A tyrosine on a helix of streptothricin hydrolase, the target, marked a site otherwise built largely from loops and strands. The binder was a nanobody, numbered sequentially along its chain. All structures and binding outcomes here were predicted by computation, and none was measured.

Target: MTETAIEIAPDSALIVIDVQKGFDDASFWGPRNNPAAEENIAALMDAWRESGRPVVLVQHASLRTGSVLAPDRPGYALKDFVEERRHDAPLITKTVNSAFYGTPDLAAWLTARGIGQLVVVGIQTNMCVETTARMAGNLGYDVLVPLDATHTFDLAGPAGLSLTADELATATAVNLQGGGFARVVTTAGLLSAAGTAVGA

Starting nanobody: QVQLQESGGGLVQAGGSLRLSCAASGSIPSNAVMGWYRQAPGKEREFVAAISFIGIAQYADSVKGRFTISRDNAKNTVYLQMNSLKPEDTAVYYCAVIDLGTDAKYYWGQGTQVTVSS

The two are predicted to dock like this:
Amino acid sequence: MTETAIEIAPDSALIVIDVQKGFDDASFWGPRNNPAAEENIAALMDAWRESGRPVVLVQHASLRTGSVLAPDRPGYALKDFVEERRHDAPLITKTVNSAFYGTPDLAAWLTARGIGQLVVVGIQTNMCVETTARMAGNLGYDVLVPLDATHTFDLAGPAGLSLTADELATATAVNLQGGGFARVVTTAGLLSAAGTAVGA
Amino acid sequence: QVQLQESGGGLVQAGGSLRLSCAASGSIPSNAVMGWYRQAPGKEREFVAAISFIGIAQYADSVKGRFTISRDNAKNTVYLQMNSLKPEDTAVYYCAVIDLGTDAKYYWGQGTQVTVSS
């Protein structure tokens, strides 16, 4: 998909949602989409650091018995490539889908720094990523979602309905942009616009 | 170091109510989630309810609509109002403080017995 040139604010914040080891447990989650998600997230984290832009990490604690994301399970830990790239990034911990209902207060952190543009990436496309992006749109932020820097899993619904991970990602794109909450972009478009040292 | 003191357990008839309290003292983490877990004889400890510092509550499906969690941040105290109690709710109830930092850590109370007779 050809993308219009994107303007990235000098203080645009990269919000890295729930990139945790427990999401690699295929026996728990079933099939996933987008095997390039982690590579794209890493590239965006590197580009944001190189350009002096802020990164915020988010870590989800599932309180459901048996969850691979429970705080006492190894799956709670952030994936290694995220930990290696954390540096001075603050960590928001949460027990619900929206990072705006985590601790410390994400909205207050953003306001204190005058940040008006967010790039939201991570796991799961249709859950914590979509919830956080939609809420950010409601709160008046300029929201960019590179869906190729997200992934999700197939999901069963009511009355035997189900959607694949790709169908869910499509629905997220339509809902976020069609509903006026966010602009759906690509990682490549963001890397080009961020003015990384290597334009290739 | 976090110390937790539960109170409010006891024996109650099915359909009755109890209110549990847990006071936390010591070095309480600023991002702490406070909650309740329970363990019935022969079963694993299971999640009951938790509440974040900003007041976001979550419940196990088996207690939704019957139990209400709340917290008083000034007193570092968490409460569990248990209504419409069933014999299946019989368990030792443990207060928990969960430090969610990069490597999460649980702090546990000693437990308080709740017994629901039919």

At the start, the nanobody's CDR3 lay against that tyrosine, Y76, and the target's P71, while CDR2 covered the target's T95, V96 and Y101. Each variant was made from the parent, the best design so far. Mutated residues below are the nanobody's, and their contact partners are the target's.

The first variant was A50->R/T102->L. A50 in CDR2 had grazed L63, and T102 in CDR3 had hydrogen-bonded to R86. The pair seemed strongly unfavorable to predicted binding. No reliable complex emerged. Arginine may have been too large at 50, and leucine could not keep the side-chain hydrogen bond.

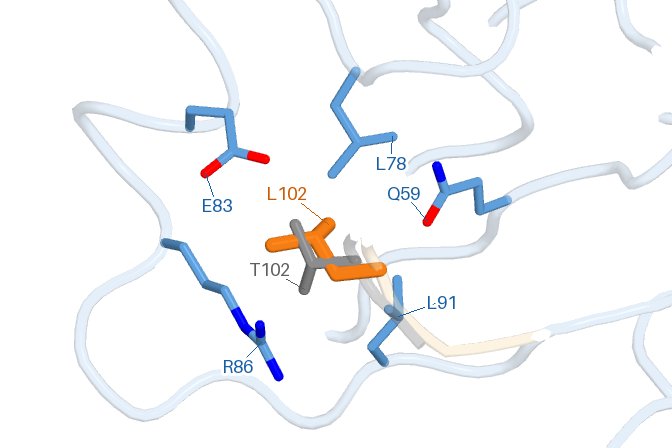
T102->L, old side chain in gray and new in orange, with target Q59, L78, E83, R86 and L91 in blue. These views use one predicted model apiece and draw its polar contacts as dashes; the text goes by what most predictions agree on, which may be fewer bonds.

V33->I/T102->R changed a CDR1 valine that brushed L63 and T95, along with the partner of R86. Predicted affinity held, and the parent stayed. R102 made a salt bridge with E83 and a backbone hydrogen bond to Q59, but sat near the like-charged R86. The nanobody's I98 lost P71 and its L100 lost a backbone bond to Y76, so gains and losses may have cancelled.

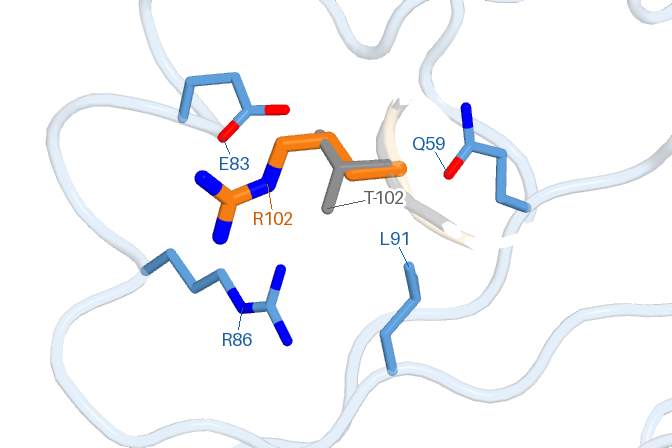
T102->R with target Q59, E83, R86 and L91.

In A50->V/Y106->H, the alanine near L63 changed along with a CDR3 tyrosine resting on P71 and D72. Honestly, the mutant looked like a long step backward in the prediction. Its placement was too uncertain to separate crowding at 50 from poorer packing at 106.

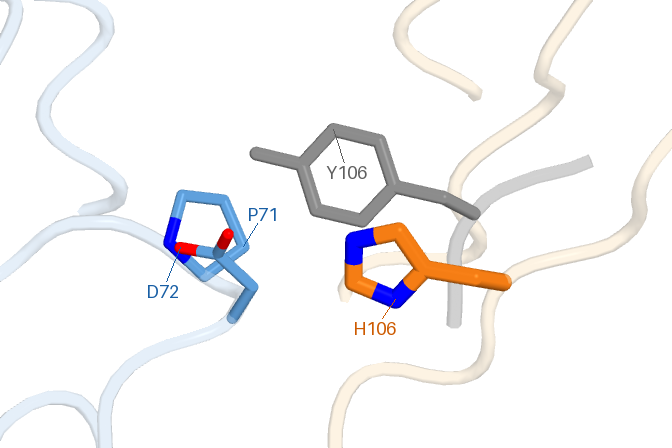
Y106->H with target P71 and D72.

A50->I/G101->E paired that alanine with a CDR3 glycine lightly touching Q59, Y76 and L91. This binder fell far short of the parent in modelled binding and found no dependable pose. Every enlargement of A50 had fared badly, suggesting little room there, though none was tested alone.

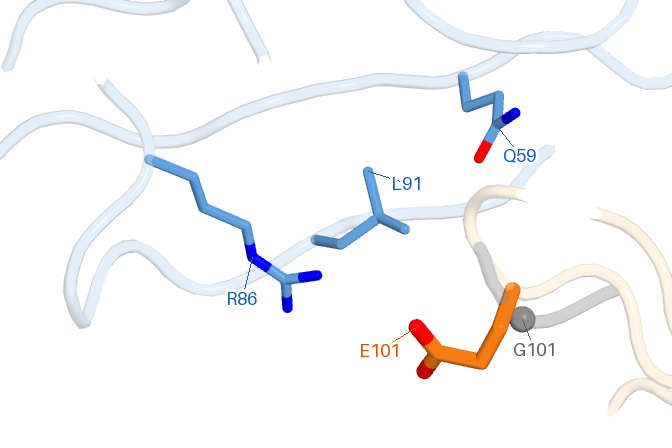
G101->E with target Q59, R86 and L91.

Next came F53->L/L100->F. F53 in CDR2 had no lasting contact, whereas L100 lay against A61, P71 and T93 and bonded to Y76 through its backbone. With these mutations, the parent was predicted to remain much the better binder. The complex was unresolved, perhaps because a rigid ring fitted the leucine's space poorly.

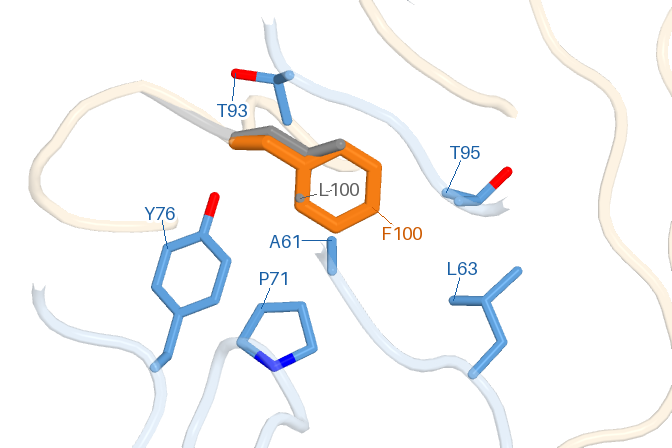
L100->F with target A61, L63, P71, Y76, T93 and T95.

Q58->E/L100->Q altered the same leucine and a CDR2 glutamine that packed on T95 and V96 and hydrogen-bonded to the side chain and backbone of T95. The combination appeared very unfavorable to computed binding. No trustworthy pose remained. Glutamate lacks the amide's hydrogen-bond donor, and glutamine put a polar group into a largely nonpolar contact; either could have hurt.

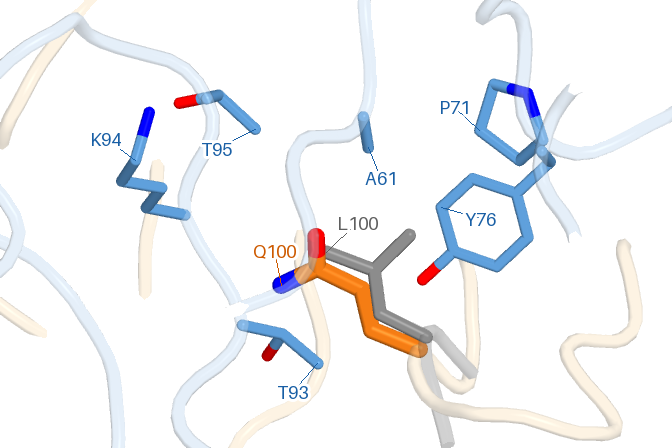
L100->Q, laid onto the parent's pose, with target A61, P71, Y76, T93 and T95.

T102->Y/D103->T replaced the threonine bonded to R86 and an aspartate with no steady partner. As a result, predicted affinity increased, and this became the parent. Y102 packed against L78, R86 and L91, with a backbone hydrogen bond to Q59, while the new T103 skimmed Y76. Covering the leucines with a ring plausibly outweighed the contacts that the nanobody's I98, L100 and A104 lost at P71 and Y76, though removing the aspartate may also have helped.

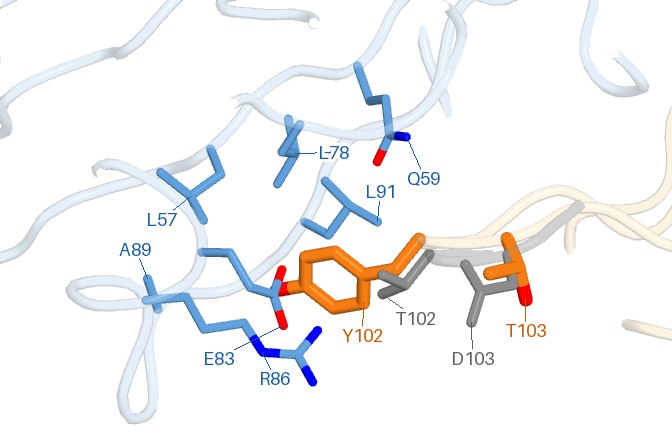
T102->Y/D103->T with target Q59, L78, E83, R86 and L91.

G101->D/Y106->I changed the glycine, whose backbone now bonded to Y76, and the tyrosine on P71 and D72. The mutant looked like a step backward in predicted binding. Both positions kept those contacts, but the nanobody's I54 left target Y101 and its L100 left P71, while its I98 and A104 regained packing. A side chain at 101 may have shifted the loop.

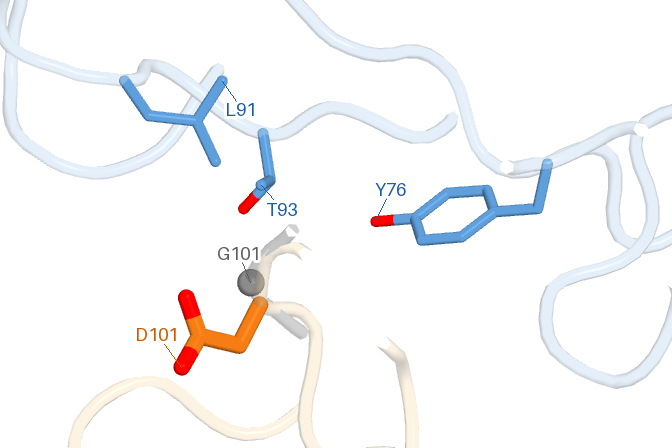
G101->D with target Y76, L91 and T93.

G101->S/T103->N revisited that glycine with the threonine that skimmed Y76. This binder badly underperformed the parent in the model. S101 only grazed Y76, N103 had no steady partner, and the nanobody's Y102 lost its bond to Q59. New contacts elsewhere apparently did not compensate, suggesting that the loop depended on glycine's backbone freedom.

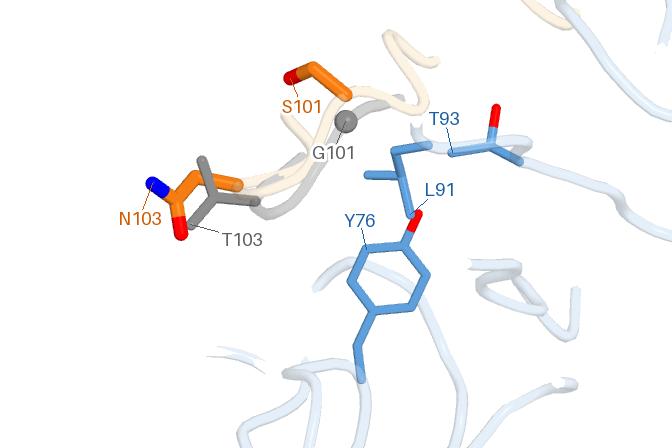
G101->S/T103->N with target Y76, L91 and T93.

S30->T/Y102->N combined a noncontacting CDR1 serine with the tyrosine covering L78, R86 and L91. The parent was expected to stay the better binder. T30 still had no steady contact. N102 kept the Q59 bond and added one to E83, but lost the ring's packing, which probably mattered more.

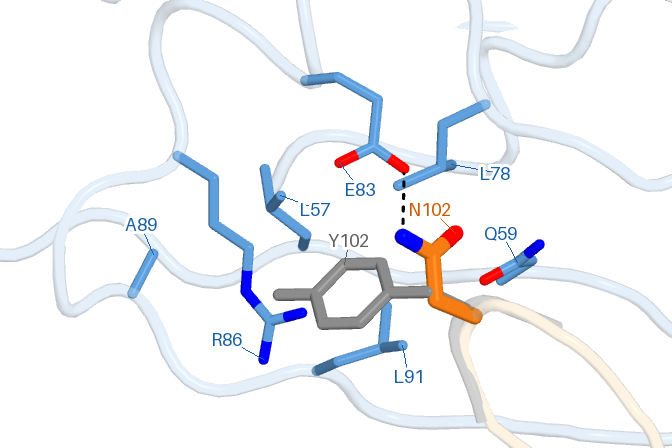
Y102->N with target Q59, L78, E83, R86 and L91.

S52->T/D99->E involved CDR2 and CDR3 residues that both lacked steady contacts. The pair seemed favorable to predicted binding and was carried forward. T52 just reached T95, and E99 still had no partner, so the contacts did little to explain the gain.

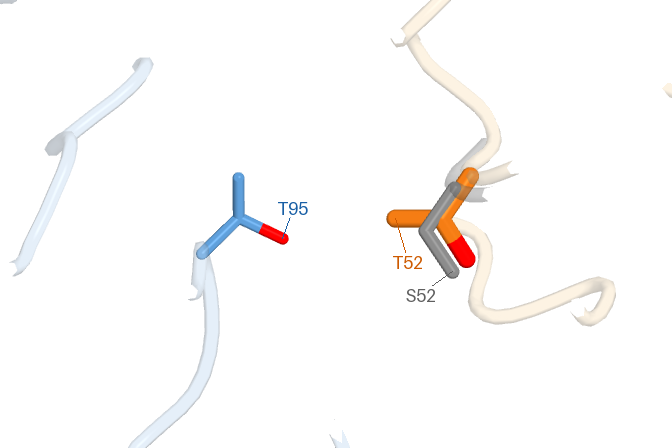
S52->T with target T95.

I56->F/G101->R changed a CDR2 isoleucine lying on target V96 and Y101, plus the glycine bonded to Y76. Computed affinity decreased sharply, and no credible pose was found. Either bulky replacement could have crowded the interface, although every variant lacking the nanobody's G101 had lost ground.

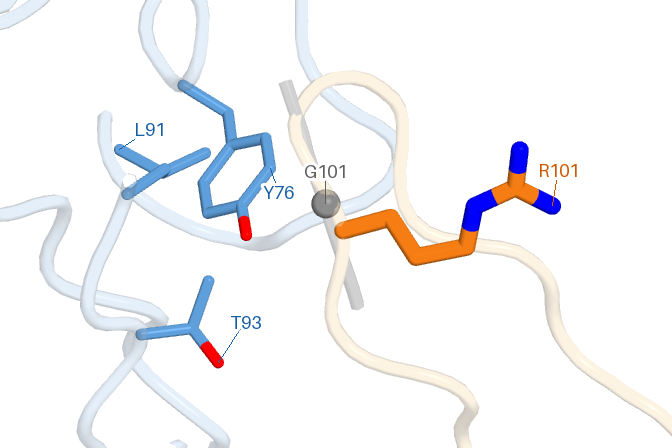
G101->R with target Y76, L91 and T93.

F53->S/Y106->I replaced the noncontacting phenylalanine and the tyrosine on P71 and D72. The mutant looked like an improvement in the prediction and became the parent. S53 brushed target T103, I106 packed only on D72, and the nanobody's L100 left P71. These contacts did not explain the gain, but they showed that isoleucine was tolerated at 106, pointing to G101->D in the earlier setback.

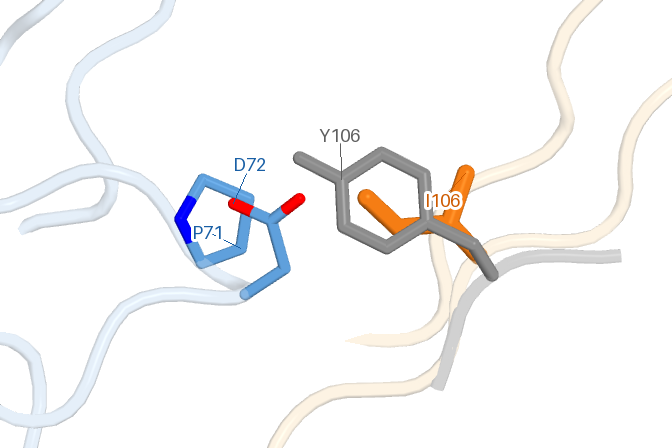
Y106->I with target P71 and D72.

Q58->R/Y102->V altered the glutamine bonded to T95 and the tyrosine over L78, R86 and L91. This binder trailed the parent widely in modelled binding. R58 packed on L63 and V96 and kept the bond to the T95 backbone, but lost the one to its side chain. V102 retained only the Q59 bond. Both losses probably contributed.

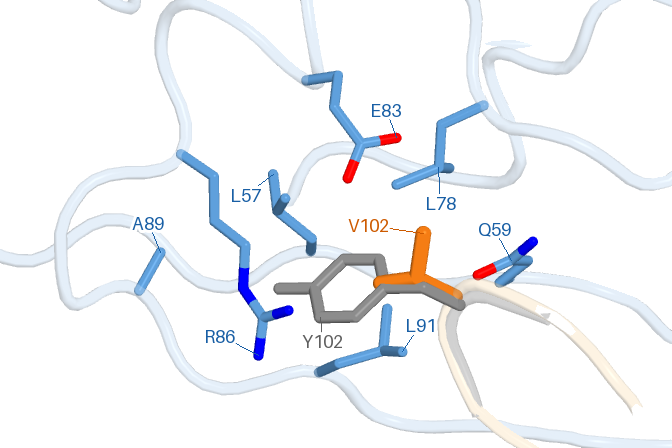
Y102->V with target Q59, L78, E83, R86 and L91.

T103->S/A104->L changed the threonine near Y76 and an alanine against P71. The parent was predicted to remain far the stronger binder. The variant could not be placed reliably, possibly because leucine overfilled a close contact.

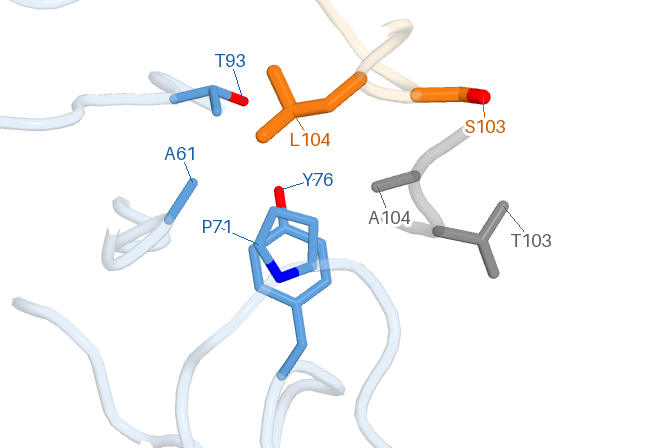
T103->S/A104->L with target A61, P71, Y76 and T93.

V33->N/Q58->S took a valine grazing T95 and the glutamine against T95 and V96. The pair appeared highly unfavorable to predicted binding. N33 still grazed T95, but S58 made only faint contact and no hydrogen bonds, presumably being too short.

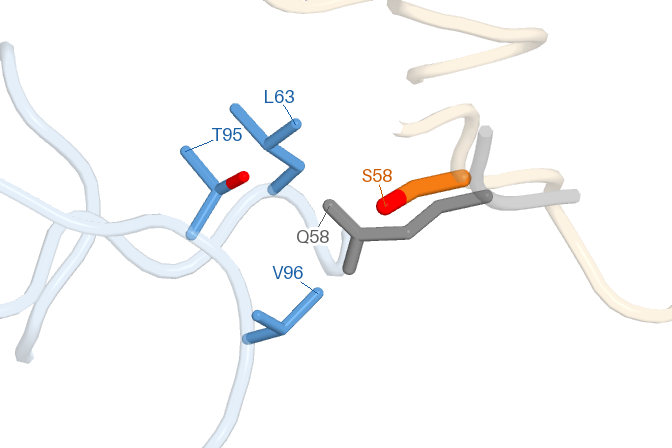
Q58->S with target L63, T95 and V96.

Q58->Y/I98->M changed that glutamine and a CDR3 isoleucine resting on P71. Predicted affinity dropped steeply. Y58 preserved the T95 hydrogen bonds and packing and also reached L63. M98 traded P71 for L63, while the nanobody's L100 regained P71. The contacts gave no clear explanation, and keeping the T95 bonds was evidently not enough.

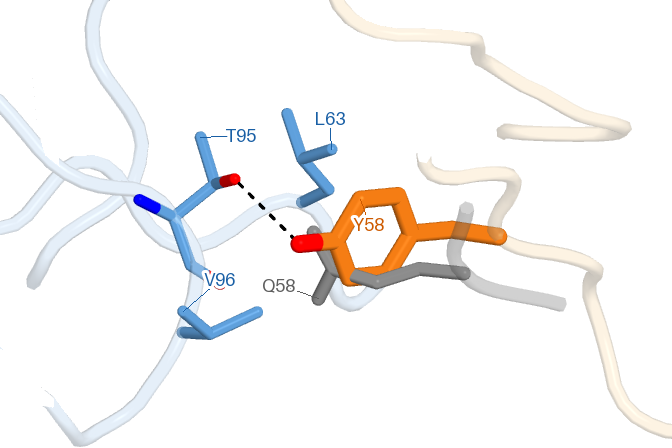
Q58->Y with target L63, T95 and V96.

The best design carried S52->T/F53->S/D99->E/T102->Y/D103->T/Y106->I. It was predicted to bind far better than the start, with a confidently modelled interface.

Final nanobody: QVQLQESGGGLVQAGGSLRLSCAASGSIPSNAVMGWYRQAPGKEREFVAAITSIGIAQYADSVKGRFTISRDNAKNTVYLQMNSLKPEDTAVYYCAVIELGYTAKIYWGQGTQVTVSS

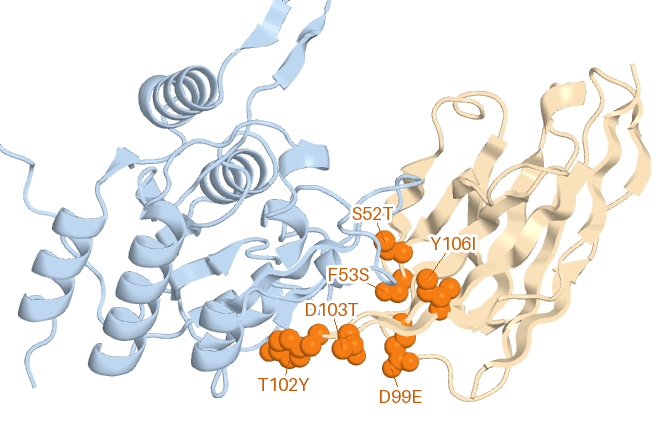
The final complex, target in pale blue and nanobody in pale orange, with side chains that differ from the start as orange spheres.

For this target, the predictions favored a tyrosine at binder position 102, covering target L78, R86 and L91 while its backbone bonded to Q59. They favored glycine at 101 against Y76, leucine at 100 on A61 and T93, and isoleucine at 98 and a small alanine at 104 on P71. Isoleucine at 106 sufficed beside D72. In CDR2, glutamine at 58 suited T95, and isoleucines at 54 and 56 covered target Y101, the latter also V96. Framework E46 and F47 completed the interface at target T65 and L63.

The predictions argued against enlarging binder A50 or A104, adding a side chain at 101, replacing Q58 or L100, and trading Y102 for a smaller residue. Because mutations always came in pairs, each single-position preference remained an inference.